Interviewer: The target is a YCII-related domain-containing protein from a Deltaproteobacteria bacterium, possibly a single domain of it: MKFMLLIVGGDPDLPQPSEAQMGSMLAQFQQIGADLTAQGKLVHSARLRPNAEAKTVKLAGDGKRVIVDGPFTETKEAVGGYYLGDFVSEAEAIEWARRFPPFFHIEVRQVWEM

The starting design is a 77-residue minibinder: MTDVERLVEEYRRNPKSGKRVAREYARVLGEPPFQNIELYRAKDGKWRVRFDFVGLPFVMSFKTREEAERKVRELRA

Modelled complex:
Amino acid sequence: MKFMLLIVGGDPDLPQPSEAQMGSMLAQFQQIGADLTAQGKLVHSARLRPNAEAKTVKLAGDGKRVIVDGPFTETKEAVGGYYLGDFVSEAEAIEWARRFPPFFHIEVRQVWEM
Amino acid sequence: MTDVERLVEEYRRNPKSGKRVAREYARVLGEPPFQNIELYRAKDGKWRVRFDFVGLPFVMSFKTREEAERKVRELRA
């Protein structure tokens, strides 16, 4: 079963890391990817470019597409990266999600096996 | 092994290097470690500093504008 693990930051209610903790979390992300790979569970992962570089192709009120700077949502929360993993269950995917640094929400979503 | 992978391996051997790893990580990517810094007042009246750390989004909240402005100066230094 494949699950997307979305790394979501920018929530002001999340704990706020020190600069040293920021460096530590980069190592933790790398280690999670390495551990998933070692167990044959990592399908793909990436860190996204900053939200300020995003473009949204929105549907306007007249039904035409317009290009707007920034991510879709008006909130400051945004996806900073993702892991696509192959897991035996949702429970396993959630246990892997618990390993991530406590400075992000982790959204766990099953992918259709089409 | 990439330069990033090498720095992360150094951190695993010596966790006290985390601050250095973060700055070296940003240098390897060729970009400042803190980017897109914005100071604003939220609807709840708190002062907030939004920024990206190597592409990862953060928001910090402060009771006073002076505290938030100090954080902005720290991120830009």
């Amino acid at each position: 079963m494949k699950f997307m693990l979305l790394i979501v930051g920018g929530d002001p209610d999340l704990p706020q890391p020190s600069e040293a903790q920021m460096g530590s979390m980069l190592a933790q992300f790398q280690q999670i990817g390495a551990d998933l790979t070692a167990q044959g569970k990592l399908v793909h992962s990436a860190r996204l470019r900053p939200n300020a570089e995003a473009k949204t192709v929105k549907l306007a009120g007249d039904g035409k597409r317009v290009i707007v700077d920034g991510p879709f949502t008006e909130t400051k929360e945004a996806v900073g990266g993702y892991y696509l993993g192959d897991f035996v269950s949702e429970a396993e995917a959630i246990e892997w999600a618990r390993r991530f640094p406590p400075f992000f929400h982790i959204e766990v979503r099953q992918v259709w096996e089409m | 092994m990439t330069d990033v992978e090498r720095l992360v391996e150094e951190y695993r051997r010596n966790p006290k290097s985390g601050k250095r790893v973060a700055r070296e990580y940003a240098r390897v990517l060729g970009e400042p470690p803190f980017q897109n810094i914005e100071l604003y007042r939220a609807k709840d009246g708190k002062w907030r500093v939004r920024f990206d750390f190597v592409g990862l989004p953060f928001v910090m909240s402060f009771k006073t504008r002076e505290e938030a402005e100090r954080k902005v100066r720290e991120l830009r230094a």

How does it sit?

Designer: Its first two helices meet the target helix spanning E19 to Q31. Binder F53, L56 and F58 rest on a largely hydrophobic surface that includes target M22, M25, L26 and F104, while binder K19, R23 and E31 form salt bridges. All structures and outcomes here are computed, with no binding measurements behind them.

Interviewer: Would F53→I be a gain or a loss for binding?

Designer: A predicted loss. In the binder's second strand, F53 lies against target M22, M25 and L26. The isoleucine candidate cannot be placed reliably, which suggests that this patch prefers a broad aromatic ring.

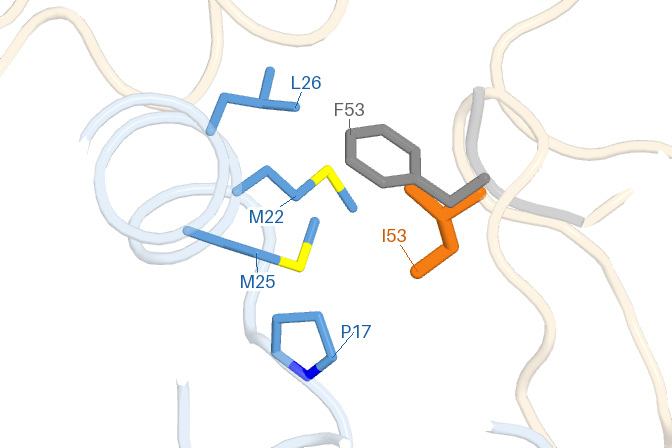
F53→I, with the old side chain in gray, the new one in orange, and target P17, M22, M25 and L26 in blue. In every panel, a dashed line is a polar contact in that particular model; the text goes by what most predictions agree on, which may be fewer bonds.

Interviewer: Does V54→A give the target a stronger partner?

Designer: No, a weaker one is predicted. This loop valine touches target L26 and makes a backbone hydrogen bond to target R47. Alanine leaves the pose uncertain, so valine's shape may help set the loop.

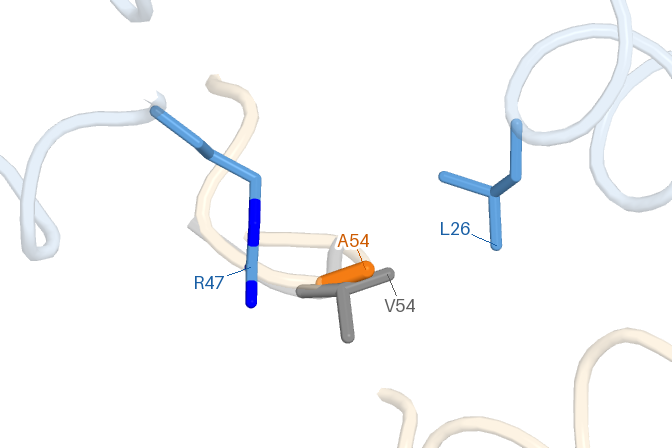
V54→A beside target L26 and R47.

Interviewer: Does V21→N compromise binding relative to the running best?

Designer: No, it is predicted to match it. V21, in the second helix, only grazes target G23, and asparagine finds no lasting contact. Binder K19 loses target E19, and binder Y25 its hydrogen bond to target R47, at no evident cost. The starting design stays.

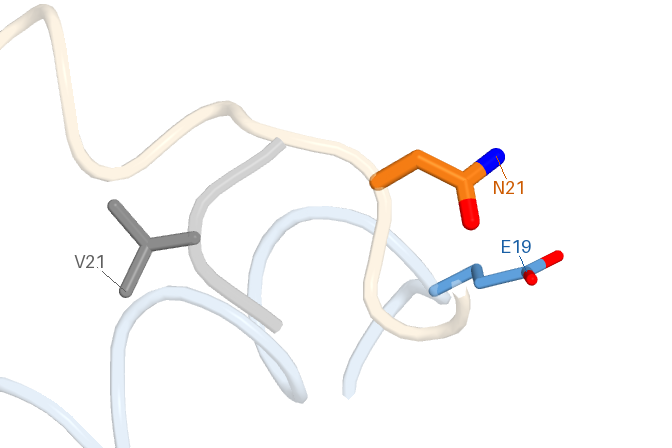
V21→N near target E19, with the old binder overlaid on the new pose.

Interviewer: Are Y25→W, E31→R and Y40→F together expected to increase affinity?

Designer: No, a decrease is expected. The original residues contact target L26 and R47, R49, and K76, respectively, and the candidate has no dependable pose. Turning E31 positive beside target R49 could cause repulsion, but no replacement is tested alone.

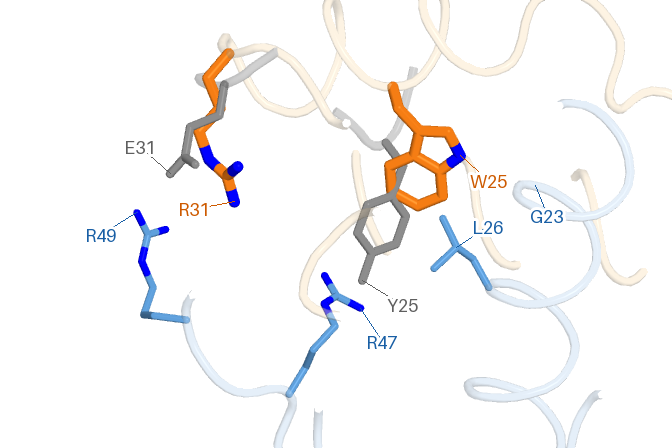
Y25→W and E31→R overlaid on the earlier pose, with target G23, L26, R47 and R49.

Interviewer: Would V4→L, F53→Y and P57→S be a gain or a loss?

Designer: A predicted gain, and all three carry forward. Binder L4, in the first helix, now brushes target Q30, and Y53 preserves the aromatic packing on target M22, M25 and L26. In the third strand, S57 gives up proline's contacts with target G9 and A78 but keeps the backbone hydrogen bond to G10. The credit cannot be divided.

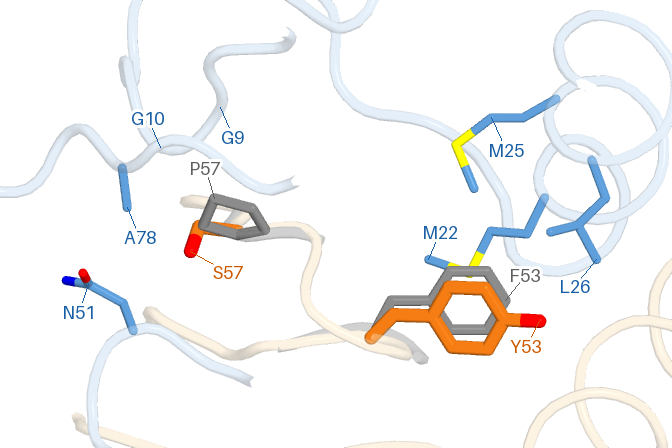
P57→S and F53→Y among target G9, G10, M22, M25, L26 and A78.

Interviewer: Does F58→Q make a stronger partner than this running best?

Designer: No, a far weaker one is predicted. From the third strand, F58 nestles against target P17, M25 and F104. Glutamine yields no convincing pose, probably because a polar amide poorly suits that nonpolar site.

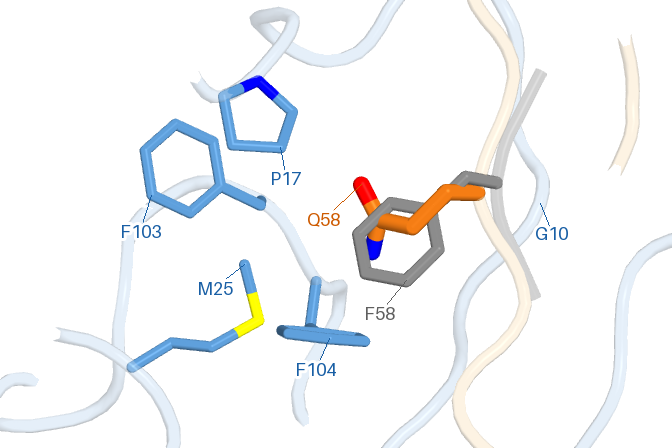
F58→Q facing target P17, M25 and F104.

Interviewer: Does M60→N compromise binding?

Designer: No, it is a predicted improvement, and it is kept. This third-strand methionine leans on target Q16, whereas asparagine hydrogen-bonds to it. One amide plausibly makes a better partner for another.

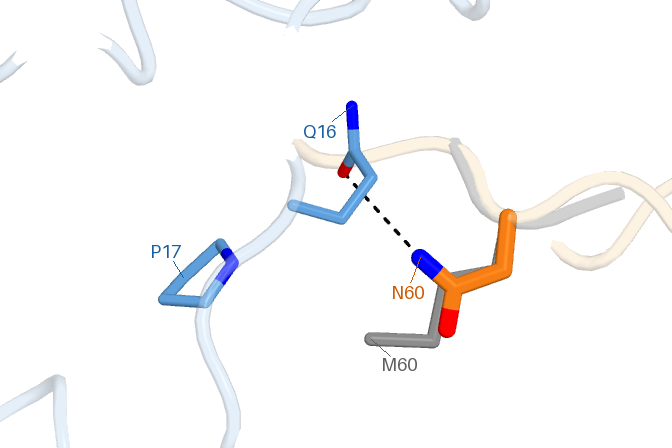
M60→N beside target Q16 and P17.

Interviewer: Is F51→W expected to increase affinity?

Designer: Yes, an increase is expected, so it joins the running best. Both rings reach target M22 from the second strand, but the larger indole may cover the methionine better. Binder Y40 also picks up contact with target K76.

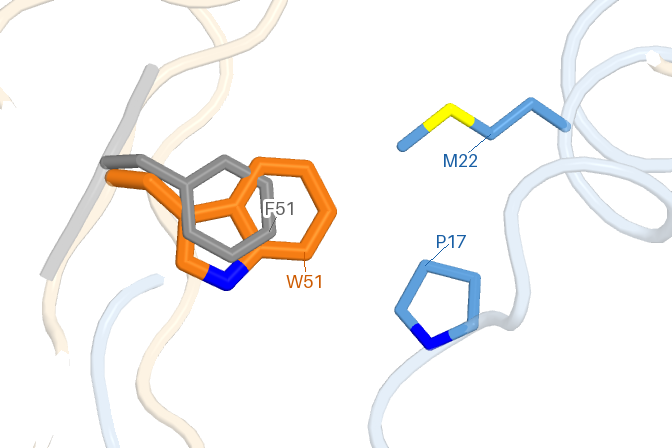
F51→W beside target P17 and M22.

Interviewer: Would E5→K with F58→L be a gain or a loss?

Designer: A large predicted loss. Binder position 5 skims target Q30 either way. L58 keeps target P17 and F104 but trades M25 for M22, and binder L56 loses target M25 too. Poorer filling of that site is a likely cause, though the lysine may contribute.

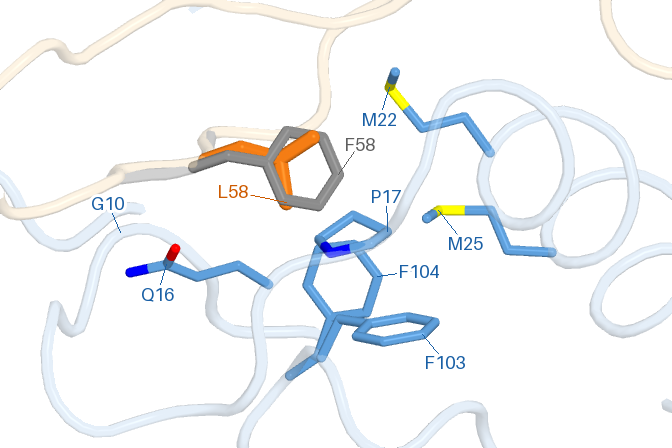
F58→L among target P17, M22, M25 and F104.

Interviewer: Does K19→Y give the target a stronger partner?

Designer: No, a much weaker one is predicted. In the second helix, tyrosine keeps lysine's packing on target E19 and adds M22, but binder R23 loses its salt bridge to E19, and binder E74 comes near that same glutamate. The site seems to favor positive charge over extra packing.

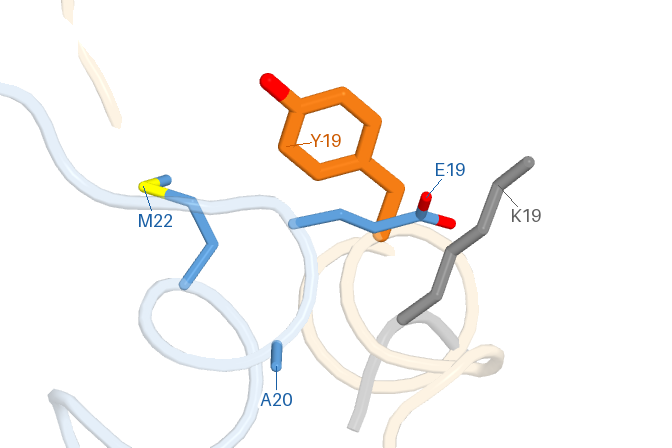
K19→Y near target E19, A20 and M22.

Interviewer: Does R23→A compromise binding?

Designer: Yes, severely, in the prediction. This second-helix arginine pairs with target E19, while alanine has no steady partner, and binder F34 also loses target E19. A long, positive side chain may matter here, whether or not the bridge itself does.

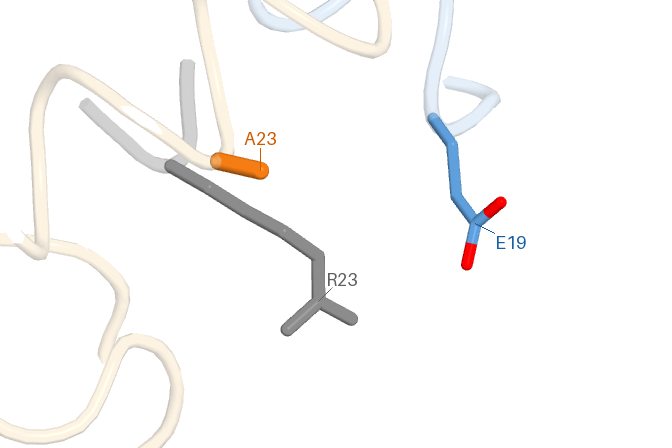
R23→A near target E19.

Interviewer: Is S61→T expected to increase affinity?

Designer: No change is expected, and serine stays. Either residue only skirts target P12 from the third strand, so the added methyl probably has little to engage.

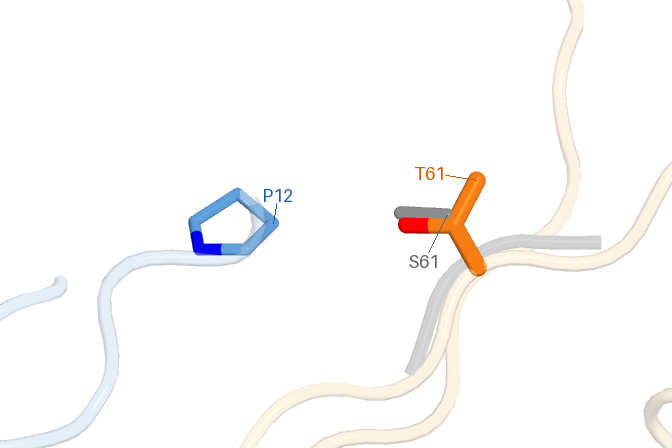
S61→T near target P12.

Interviewer: Would L56→F be a gain or a loss?

Designer: Neither, as modelled. This third-strand leucine meets target M25, R47, G80 and F104, and phenylalanine exchanges M25 for I7 and F29. Binder E38 meanwhile loses a salt bridge to target K76. The changes may cancel, and leucine stays.

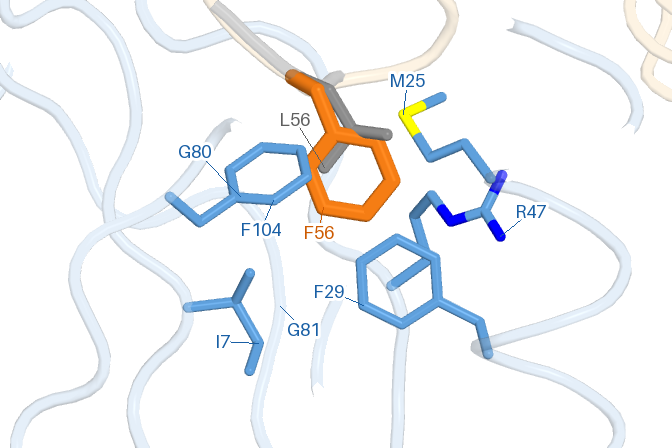
L56→F among target I7, M25, F29, R47, G80 and F104.

Interviewer: Does V54→L make a stronger partner?

Designer: No, a weaker one is predicted. Leucine hardly reaches target R47 and L48, the loop's backbone hydrogen bond disappears, and binder L56 loses target R47. Since alanine also fares worse, valine's compact, beta-branched shape seems to suit this loop.

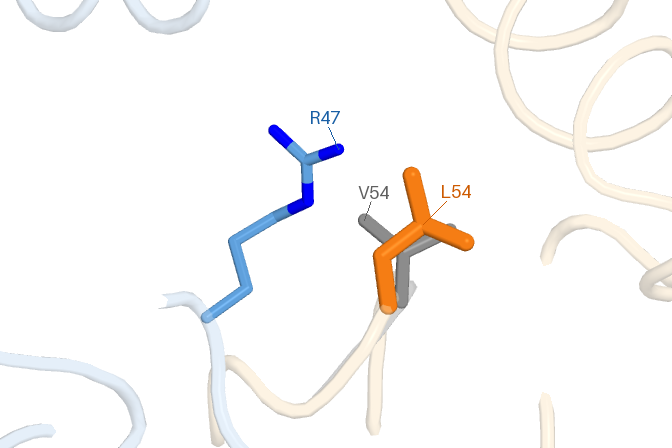
V54→L beside target R47.

Interviewer: Do G18→A and E31→D compromise binding?

Designer: Yes, predicted binding falls sharply. In the second helix, alanine turns glycine's glancing contact into packing on target A20, while the shorter aspartate loses the loop's salt bridge to target R49. Crowding between helices, lost reach, or both could be responsible.

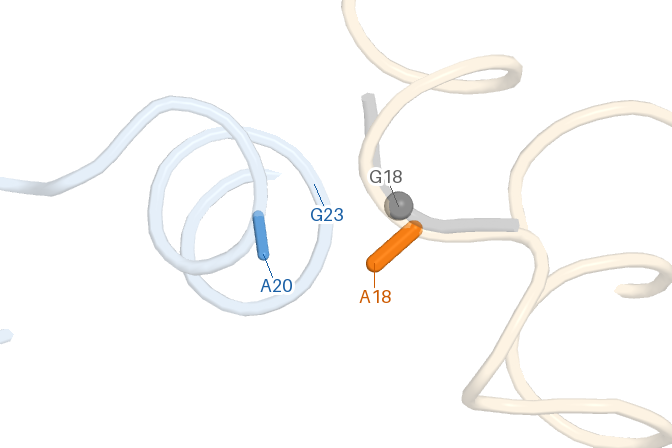
G18→A beside target A20 and G23.

Interviewer: Is E5→Y expected to increase affinity?

Designer: No, a decrease is expected. Tyrosine in the first helix lies against target Q30, which glutamate only brushes. The contacts do not explain the loss.

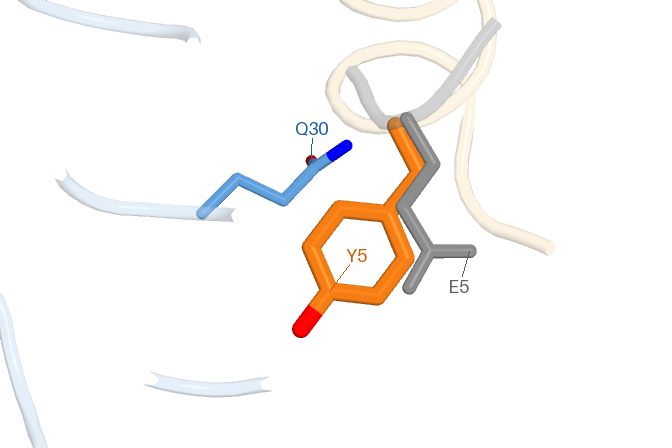
E5→Y beside target Q30.

Interviewer: Would R23→Y with F58→Y be a gain or a loss?

Designer: A large predicted loss, with no trustworthy pose. One replacement removes the charge facing target E19, and the other adds a hydroxyl to the ring that sits among target P17, M25 and F104. Either could be costly.

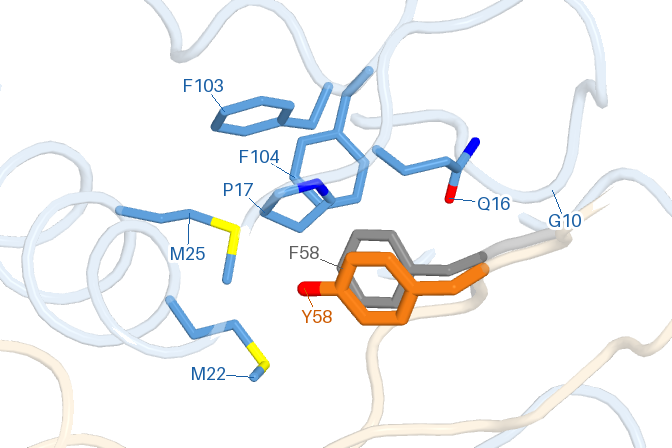
F58→Y facing target P17, M22, M25 and F104.

Interviewer: Do R23→K and V28→S give the target a stronger partner?

Designer: Yes, a stronger one is predicted, and both second-helix replacements are kept. Lysine retains the positive charge but not the salt bridge to target E19, and position 28 has no steady contact before or after. Elsewhere, binder L4 settles against target L26 and Q30, and binder R12 gains a hydrogen bond to Q30. Better seating of the first helix may explain the gain, but neither replacement can claim it alone.

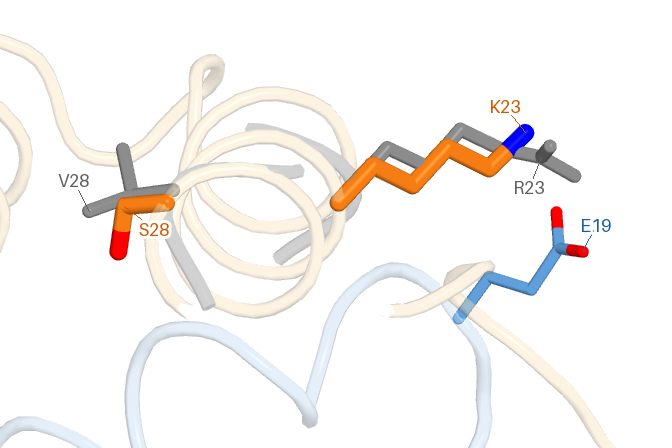
R23→K and V28→S with target E19.

Interviewer: Do A22→M and N36→P compromise binding?

Designer: Yes, heavily, in the prediction. Binder A22, in the second helix, touches target M22. Methionine extends to target G23 and L26 as well, while binder Y53 loses target M22 and M25, which suggests crowding. Proline drops asparagine's faint contacts with target P50 and A52 and could also distort its loop.

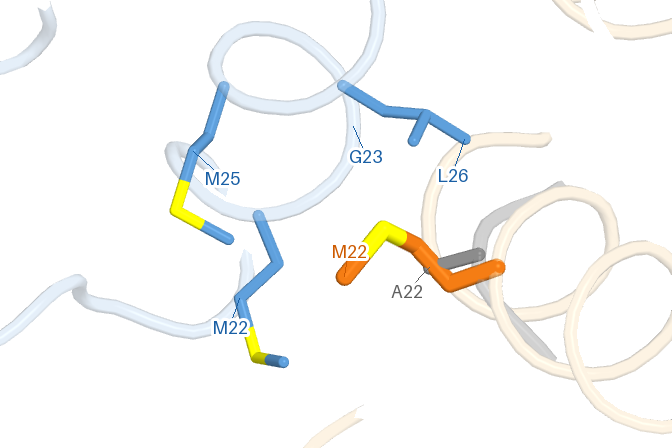
Binder A22→M among target M22, G23, M25 and L26.

Interviewer: Which design is best overall?

Designer: The one carrying V4→L, R23→K, V28→S, F51→W, F53→Y, P57→S and M60→N. It has a confidently modelled interface and is predicted to bind far better than the start: MTDLERLVEEYRRNPKSGKRVAKEYARSLGEPPFQNIELYRAKDGKWRVRWDYVGLSFVNSFKTREEAERKVRELRA

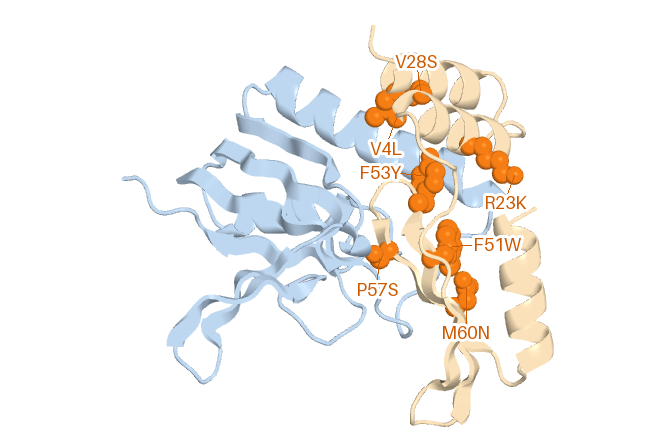
The final complex, with the target in pale blue, the binder in pale orange, and side chains that differ from the start as orange spheres.

Interviewer: What does this target want from a binder?

Designer: The predictions favor an aromatic center, with binder W51 on target M22, Y53 across target M22, M25 and L26, and F58 against target P17, M25 and F104. Binder position 56 accepts leucine or phenylalanine. Binder V54 and S57 supply backbone hydrogen bonds to target R47 and G10, and asparagine at 60 suits target Q16.

Around that center, they favor the first helix lying along target G23 to Q31, positive side chains at binder 19 and 23 near target E19, and glutamate at binder 31 for target R49. They disfavor losing the ring at binder 53 or 58, resizing V54, putting tyrosine at 5, or removing those positive charges. Added bulk at binder 18 and 22 also looks risky, though that evidence comes only from combined replacements.